Designing a nanobody against a Streptomyces ROK family protein

A tryptophan on a short helix is the most distinctive residue of this site on a ROK family protein from Streptomyces. Near it lie hydrophobic strand residues and a longer helix bearing an aspartate and an arginine. All structures and binding effects described here are computed predictions, with no laboratory measurement behind them.

Target, possibly one domain of the protein: MPNDLVAALDIGGTKIAGALVDGGGGLLTRVQRPTPAREDATRMSAAVDAVLRELTEAPAWTRVAAVGIGSAGPV

Starting nanobody: QVQLQESGGGLVQAGGSLRLSCAASGSISIILDMGWYRQAPGKQRELVAAISLFGSTTYANSVKGRFTISRDNAANTVYLQMNSLKPEDTAVYYCNVRANLRGEPVQNYWGQGTQVTVSS

This is the structural model for those sequences.
């Protein structure tokens, strides 16, 4: 649907960033948290979940139709 | 709306195993968390296990090492593998889904419950 949003999360080397993205590529609601050590899978999962939870609290969340996650790290 | 179809409950002897399943269907947009709560007679409903969209798990201390939660996101289904069952695990087990319908805020949805009875 043309008015749908996508929740996009990006796991970077220093920050995990989240945003709600509209059909024109505009960013609404931006969230970020520090990236934990890669070998600590539990802390990594918790950090990703925290970004997602904060995005779900945004008023625009009701327009979200999909969630996507990407990684900019070496693997 | 949302339907949660629970299965896998029943009567089992202590030390035995059961596997609970809960499939979510309906006008769901995003399922964030899925999990299981239980309630024994005269007690409050308590969290047993939960799993997030990205696989992070939480367990009640009383079930750690014995129960394993998993989810199949393509099937919108959550599972609870219950091993080494004890009489204290006897309860009605409820599926819980934290999700939003399109155009609506995140809400909790509950199954009707499935009885688990563990005999000595």
């Amino acid at each position: 649907m043309p008015n749908d949003l996508v929740a996009a999360l990006d796991i970077g080397g220093t920050k995990i960033a989240g945003a709600l993205v509209d059909g024109g590529g505009g960013l609404l609601t931006r969230v970020q948290r520090p990236t934990p050590a890669r070998e600590d899978a539990t802390r990594m999962s918790a950090a990703v979940d925290a970004v997602l939870r904060e995005l779900t609290e945004a008023p625009a969340w009701t327009r979200v139709a999909a969630v996507g996650i990407g990684s900019a790290g070496p693997v | 709306q949302v339907q949660l179809q629970e299965s896998g409950g029943g009567l089992v002897q202590a030390g035995g195993s059961l596997r609970l399943s809960c499939a979510a269907s309906g006008s769901i947009s995003i399922i964030l968390d899925m999990g299981w709560y239980r309630q024994a007679p005269g007690k409050q409903r308590e969290l047993v296990a939960a799993i997030s969209l990205f696989g992070s798990t939480t367990y009640a201390n009383s079930v750690k090492g014995r129960f394993t939660i998993s989810r199949d996101n393509a099937a919108n289904t959550v599972y609870l593998q219950m091993n080494s069952l004890k009489p204290e695990d006897t309860a009605v087990y409820y599926c819980n889904v934290r999700a939003n319908l399109r155009g609506e805020p995140v809400q909790n949805y509950w199954g009707q419950g499935t009885q688990v009875t563990v005999s000595s």

Numbering is sequential along each chain, with no antibody scheme. Each step changes the nanobody and is compared with the running best, initially the starting design.

1. N100L and R102S alter CDR3, where N100 hydrogen-bonds to target W61 and R102 forms a salt bridge with target D4. Predicted binding is greatly reduced, and the model cannot place the nanobody reliably. Leucine cannot replace the amide's hydrogen bond, nor serine the charge, but either loss could be responsible.

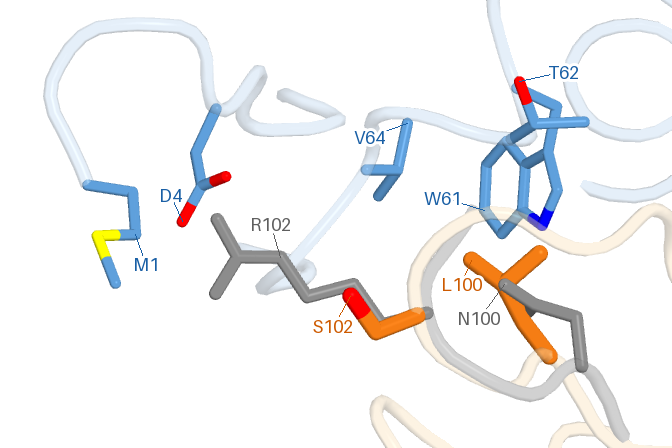
N100L and R102S, overlaid on the earlier pose near target D4 and W61, with old side chains gray, new ones orange and target residues blue. Dashes in these pictures mark polar contacts in a single prediction; the text follows the consensus of the predictions, so the two can differ.

2. S29G and D33E fall in CDR1. S29 hydrogen-bonds to the backbone of target V64, and D33 pairs with target R53. The result is reduced predicted binding. G29 only grazes target A65, and E33 finds no stable partner. Glutamate keeps the charge, so its extra length may be what spoils the salt bridge.

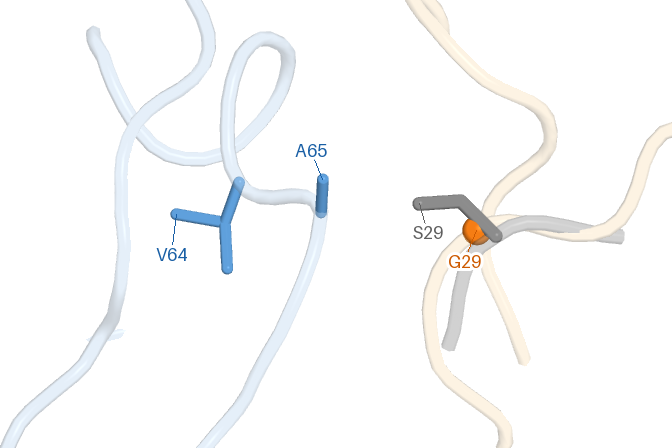
S29G beside target V64 and A65.

3. D33N neutralizes the partner of target R53, while G103I enlarges a CDR3 residue whose backbone hydrogen-bonds to that of target T62. Predicted binding is sharply reduced, and no convincing complex emerges. The missing charge may be the cause, or a β-branched side chain may strain the loop.

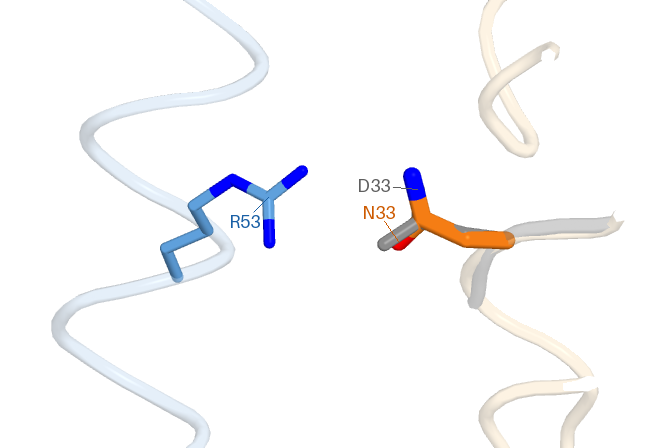
D33N, overlaid on the earlier pose near target R53.

4. I30V, L32I and S56H come together. In CDR1, I30 rests against target W61, A66 and V67, and L32 against L52, T56 and W61; in CDR2, S56 hydrogen-bonds to target D49. Predicted binding is improved, and this becomes the running best. V30 keeps W61 and V67, and I32 keeps T56 and W61. H56 lies along target S45, A46 and D49, hydrogen-bonding to S45 and the A46 backbone, while nanobody F54 now reaches target L9. Histidine's wider coverage of the helix is a plausible reason, though the changes are not separated.

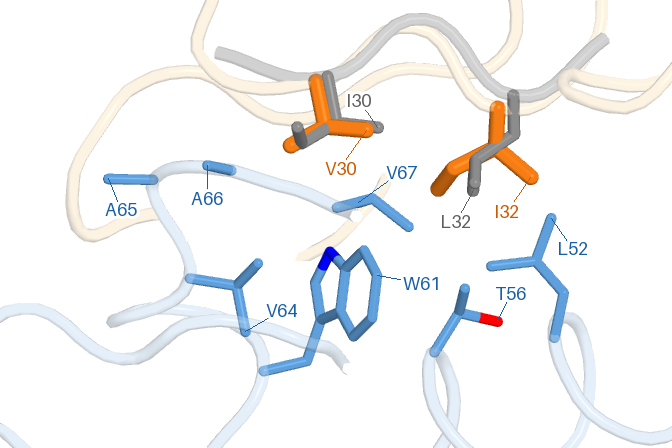
I30V and L32I among target L52, T56, W61 and V67.

5. S52H replaces a CDR2 hydrogen bond donor to target D49, and P105S a CDR3 proline lying against target T62. Predicted binding is much reduced. H52 touches D49 without the bond, and S105 hardly meets T62. Nanobody H56 also loses its hydrogen bonds and F54 its contact with target L9, suggesting that the larger residue at 52 displaces CDR2.

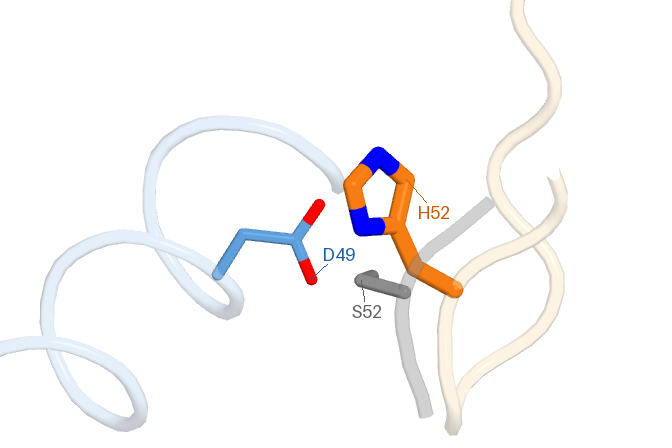
S52H beside target D49.

6. S29N, D33F and S52A change the polar residues that bond to the target's V64 backbone, R53 and D49, respectively. The trio leaves predicted binding greatly reduced. N29 preserves its bond, but F33 leans on target L52 and A52 only brushes D49. A new hydrophobic contact apparently cannot repay the loss of polar pairing along the helix.

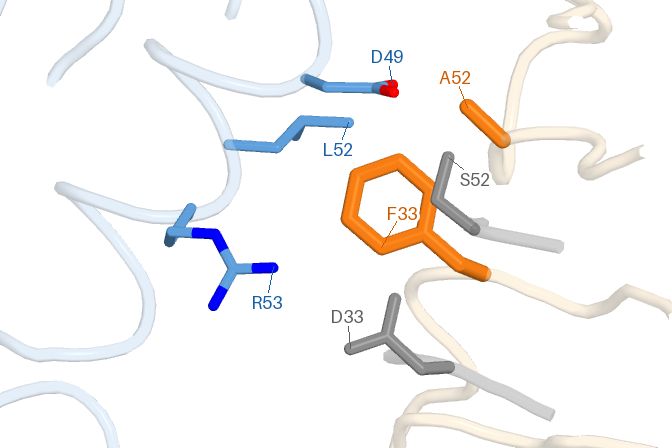
D33F and S52A facing target D49, L52 and R53.

7. S29L removes the hydroxyl bonded to the target's V64 backbone, and V106A trims a CDR3 residue in faint contact with target T56 and W61. Predicted binding is strongly reduced, with no trustworthy pose. Such modest contacts do not explain so large an effect; V106 may help support its own loop.

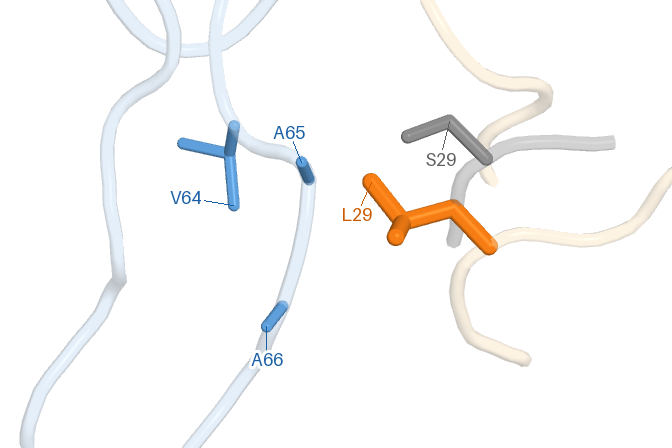
S29L near target V64, A65 and A66.

8. I32L restores the original leucine against target T56 and W61. With it, F54L replaces the ring nestled among target L9, V48, L52, V67 and I69, and R102P removes the arginine touching target M1 and paired with D4. Here predicted binding is greatly reduced. L32 regains L52, but L54 holds only V48 and I69, P102 just skims T62, and nanobody S29 loses its hydrogen bond. Poorer coverage of the hydrophobic patch is one candidate cause.

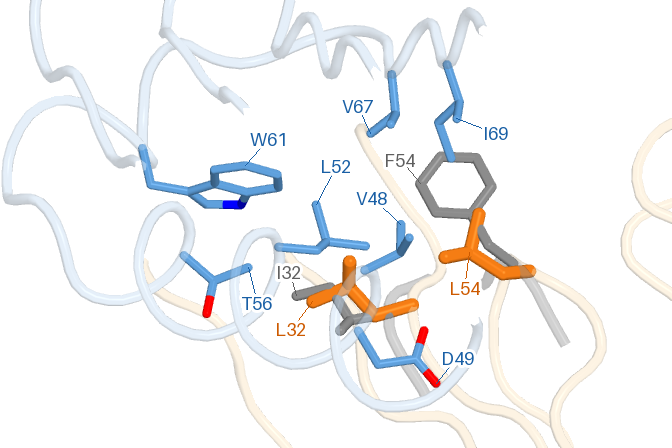
F54L and I32L with target V48, L52, W61, V67 and I69.

9. S29K and G103N change the residues bonded to the backbones of target V64 and T62. Predicted binding is essentially unchanged, so the step 4 design stays. K29 lies against target A65, N103 keeps the T62 bond, and nanobody N100 picks up a bond to the V64 backbone, perhaps making up for the serine's.

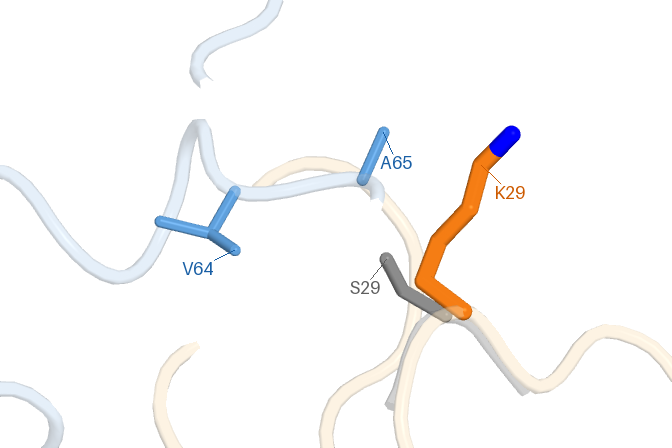
S29K next to target V64 and A65.

10. S29V again removes the hydroxyl at target V64, and H56Q replaces the ring bonded to target S45 and A46. There is no real difference in predicted binding, and neither change is kept. V29 contacts V64 and A65, while Q56 touches S45 and A46 without hydrogen bonds. Nanobody F54 gains contact with target D49, including a backbone hydrogen bond, as I32 leaves W61 and L53 leaves V67. Gains and losses seem to cancel.

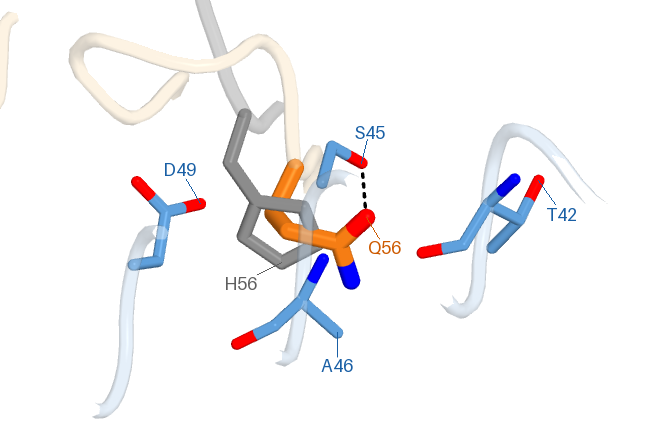
H56Q alongside target S45, A46 and D49.

11. F54L takes the ring out of the hydrophobic patch, and R102A removes the salt bridge to target D4. Predicted binding is reduced by a wide margin. L54 reaches only target L52 and I69, and A102 scarcely meets T62. Nanobody V30 loses target V67 and H56 its bond to A46, so the disturbance seems to spread to neighbors.

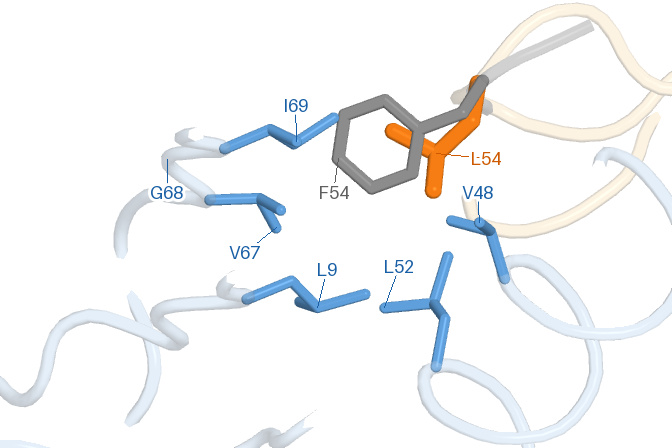
F54L against target L9, V48, L52, V67 and I69.

12. F54L, in the same patch, is now paired with G103S, at the backbone bond to target T62. Predicted binding is greatly reduced. S103 keeps that bond, whereas L54 misses target L9 and V67, and the same V30 and H56 contacts disappear. With R102 intact this time, suspicion falls on the leucine.

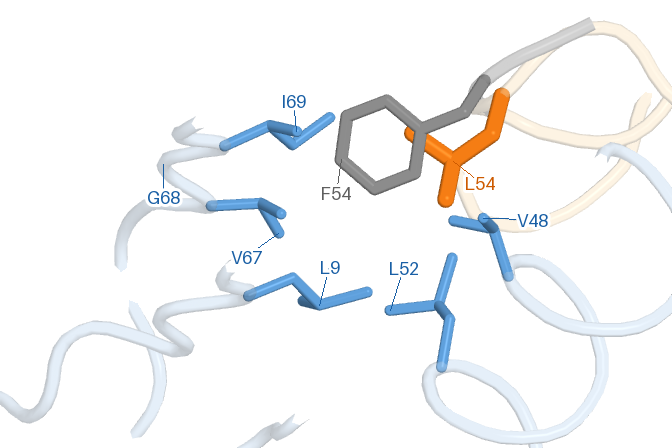
F54L among target L9, V48, L52, V67 and I69.

13. F54L is combined with N100V, replacing both the ring in the patch and the amide bonded to target W61. Predicted binding is heavily reduced, and the pose is too uncertain to read. Either change could contribute: both variants with a hydrophobic residue at 100 have lost a defined pose.

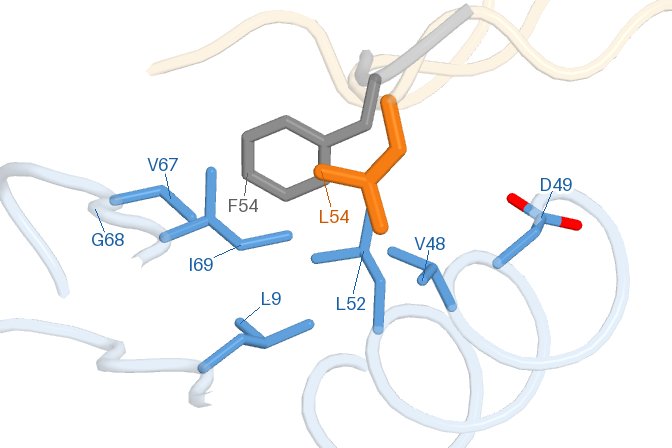
F54L, overlaid on the earlier pose near target V48, L52 and I69.

14. F54V puts a smaller side chain in the patch, and R102Y replaces the arginine at target M1 and D4. Predicted binding is about unchanged, and the running best stands. V54 touches target V48, D49, L52 and I69, while Y102 hydrogen-bonds to D4 and lies against D4 and R63. Tyrosine may offset a loss at 54, or valine may fit better than leucine. Size alone does not explain the leucine results.

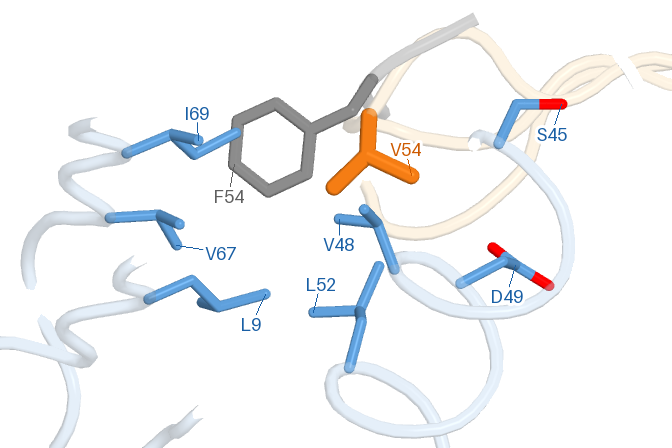
F54V with target V48, D49, L52 and I69.

15. R102P and G103N change adjacent CDR3 residues, one paired with target D4 and the other bonded to the T62 backbone. Together they give improved predicted binding and a new running best. P102 gives up D4 and only brushes T62, while N103 keeps the backbone bond. The contacts do not explain the gain; proline and asparagine may favor a turn suited to the bound loop. The salt bridge appears dispensable, and proline is unlikely to explain step 8 by itself.

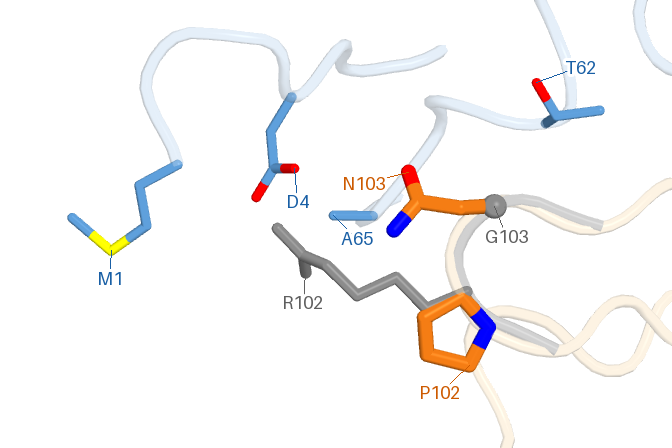
R102P and G103N near target M1, D4 and T62.

16. L53V shortens a CDR2 residue lying on target L52 and V67, and E104S replaces a CDR3 glutamate that just grazes target T62. Predicted binding is improved, and both changes are carried forward. V53 keeps only V67, and S104 remains marginal. Nanobody S52 loses its hydrogen bond to target D49 and H56 its bond to A46, but V30 gains V64, A65 and A66. The smaller valine may let CDR1 settle closer, though removing the glutamate could also help.

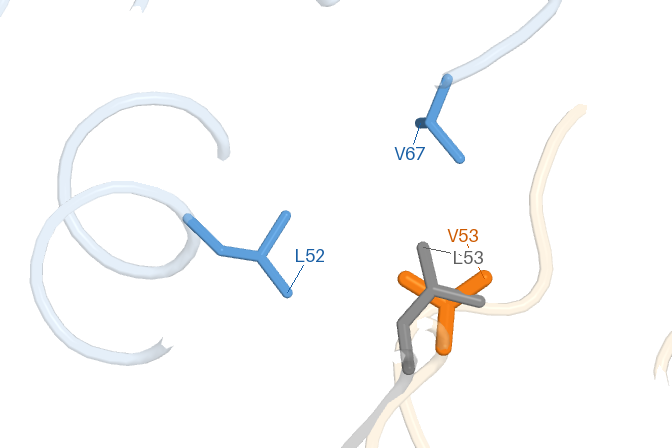
L53V beside target L52 and V67.

17. S29I changes a serine now only loosely touching target V64 and A65, and D33Y replaces the aspartate paired with R53 and close to the like-charged D49. Predicted binding is greatly reduced, with no dependable placement. Since position 29 accepted lysine and valine earlier, the lost salt bridge is the likelier cause.

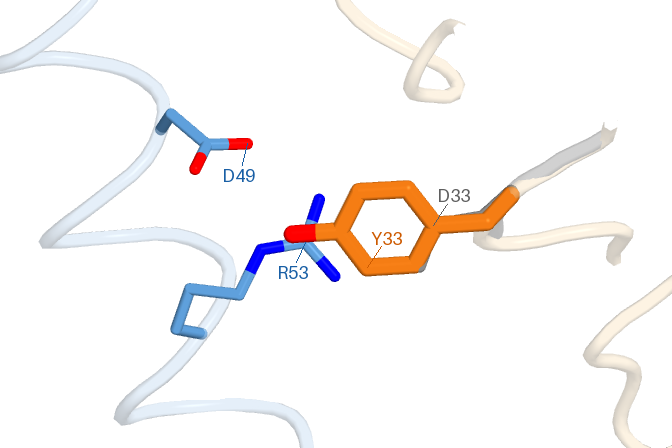
D33Y, overlaid on the earlier pose near target D49 and R53.

18. F54W enlarges the ring in the patch, R98N removes a CDR3 charge near the like-charged target R53, and P102H replaces the proline skimming T62. Predicted binding is much reduced, and the nanobody adopts a different pose. W54 lies among target A8, L9, D10, A17, G18, A19 and L27, while N98 brushes I69 and G70, and H102 grazes M1 and D4. Tryptophan may be too large for the original site, but it is not tested alone.

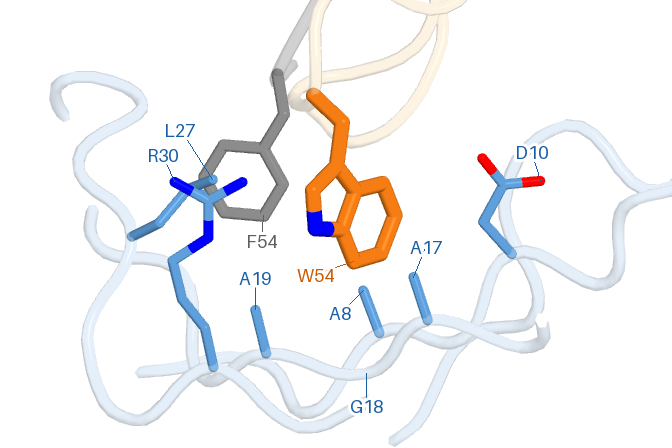
F54W near target A8, D10, A17, G18, A19 and L27, with the old binder overlaid on the new pose.

The best design overall comes from step 16 and carries I30V, L32I, L53V, S56H, R102P, G103N and E104S. Its predicted binding is greatly improved over the start, and its interface is modelled with confidence.

Final nanobody: QVQLQESGGGLVQAGGSLRLSCAASGSISVIIDMGWYRQAPGKQRELVAAISVFGHTTYANSVKGRFTISRDNAANTVYLQMNSLKPEDTAVYYCNVRANLPNSPVQNYWGQGTQVTVSS

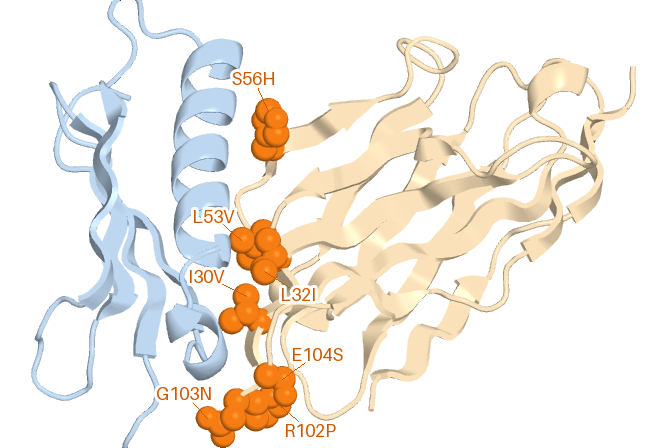
The final complex, with the target pale blue, the nanobody pale orange and side chains that differ from the start as orange spheres.

The predictions favor a binder with a hydrophobic center and polar edges. Nanobody F54 covers target L9, V48, L52, V67, G68 and I69, with compact aliphatic residues at 30, 32 and 53 extending the surface across V67 and W61. Along the helix, they favor aspartate at 33 opposite target R53, serine at 52, and a sizeable polar residue at 56 against S45 and A46. In CDR3, they favor N100 bonded to target W61 and the V64 backbone, P102 with N103 holding the T62 backbone, and P105 and V106 against T62 and W61. Position 29 tolerates some variety, and no salt bridge to target D4 seems necessary.

They disfavor replacing D33, even with glutamate, as well as leucine or tryptophan at 54, histidine or alanine at 52, and hydrophobic residues at 100. Every change is tested alongside others, so these preferences are inferences, firmest where the pattern recurs, as it does for D33 and F54L.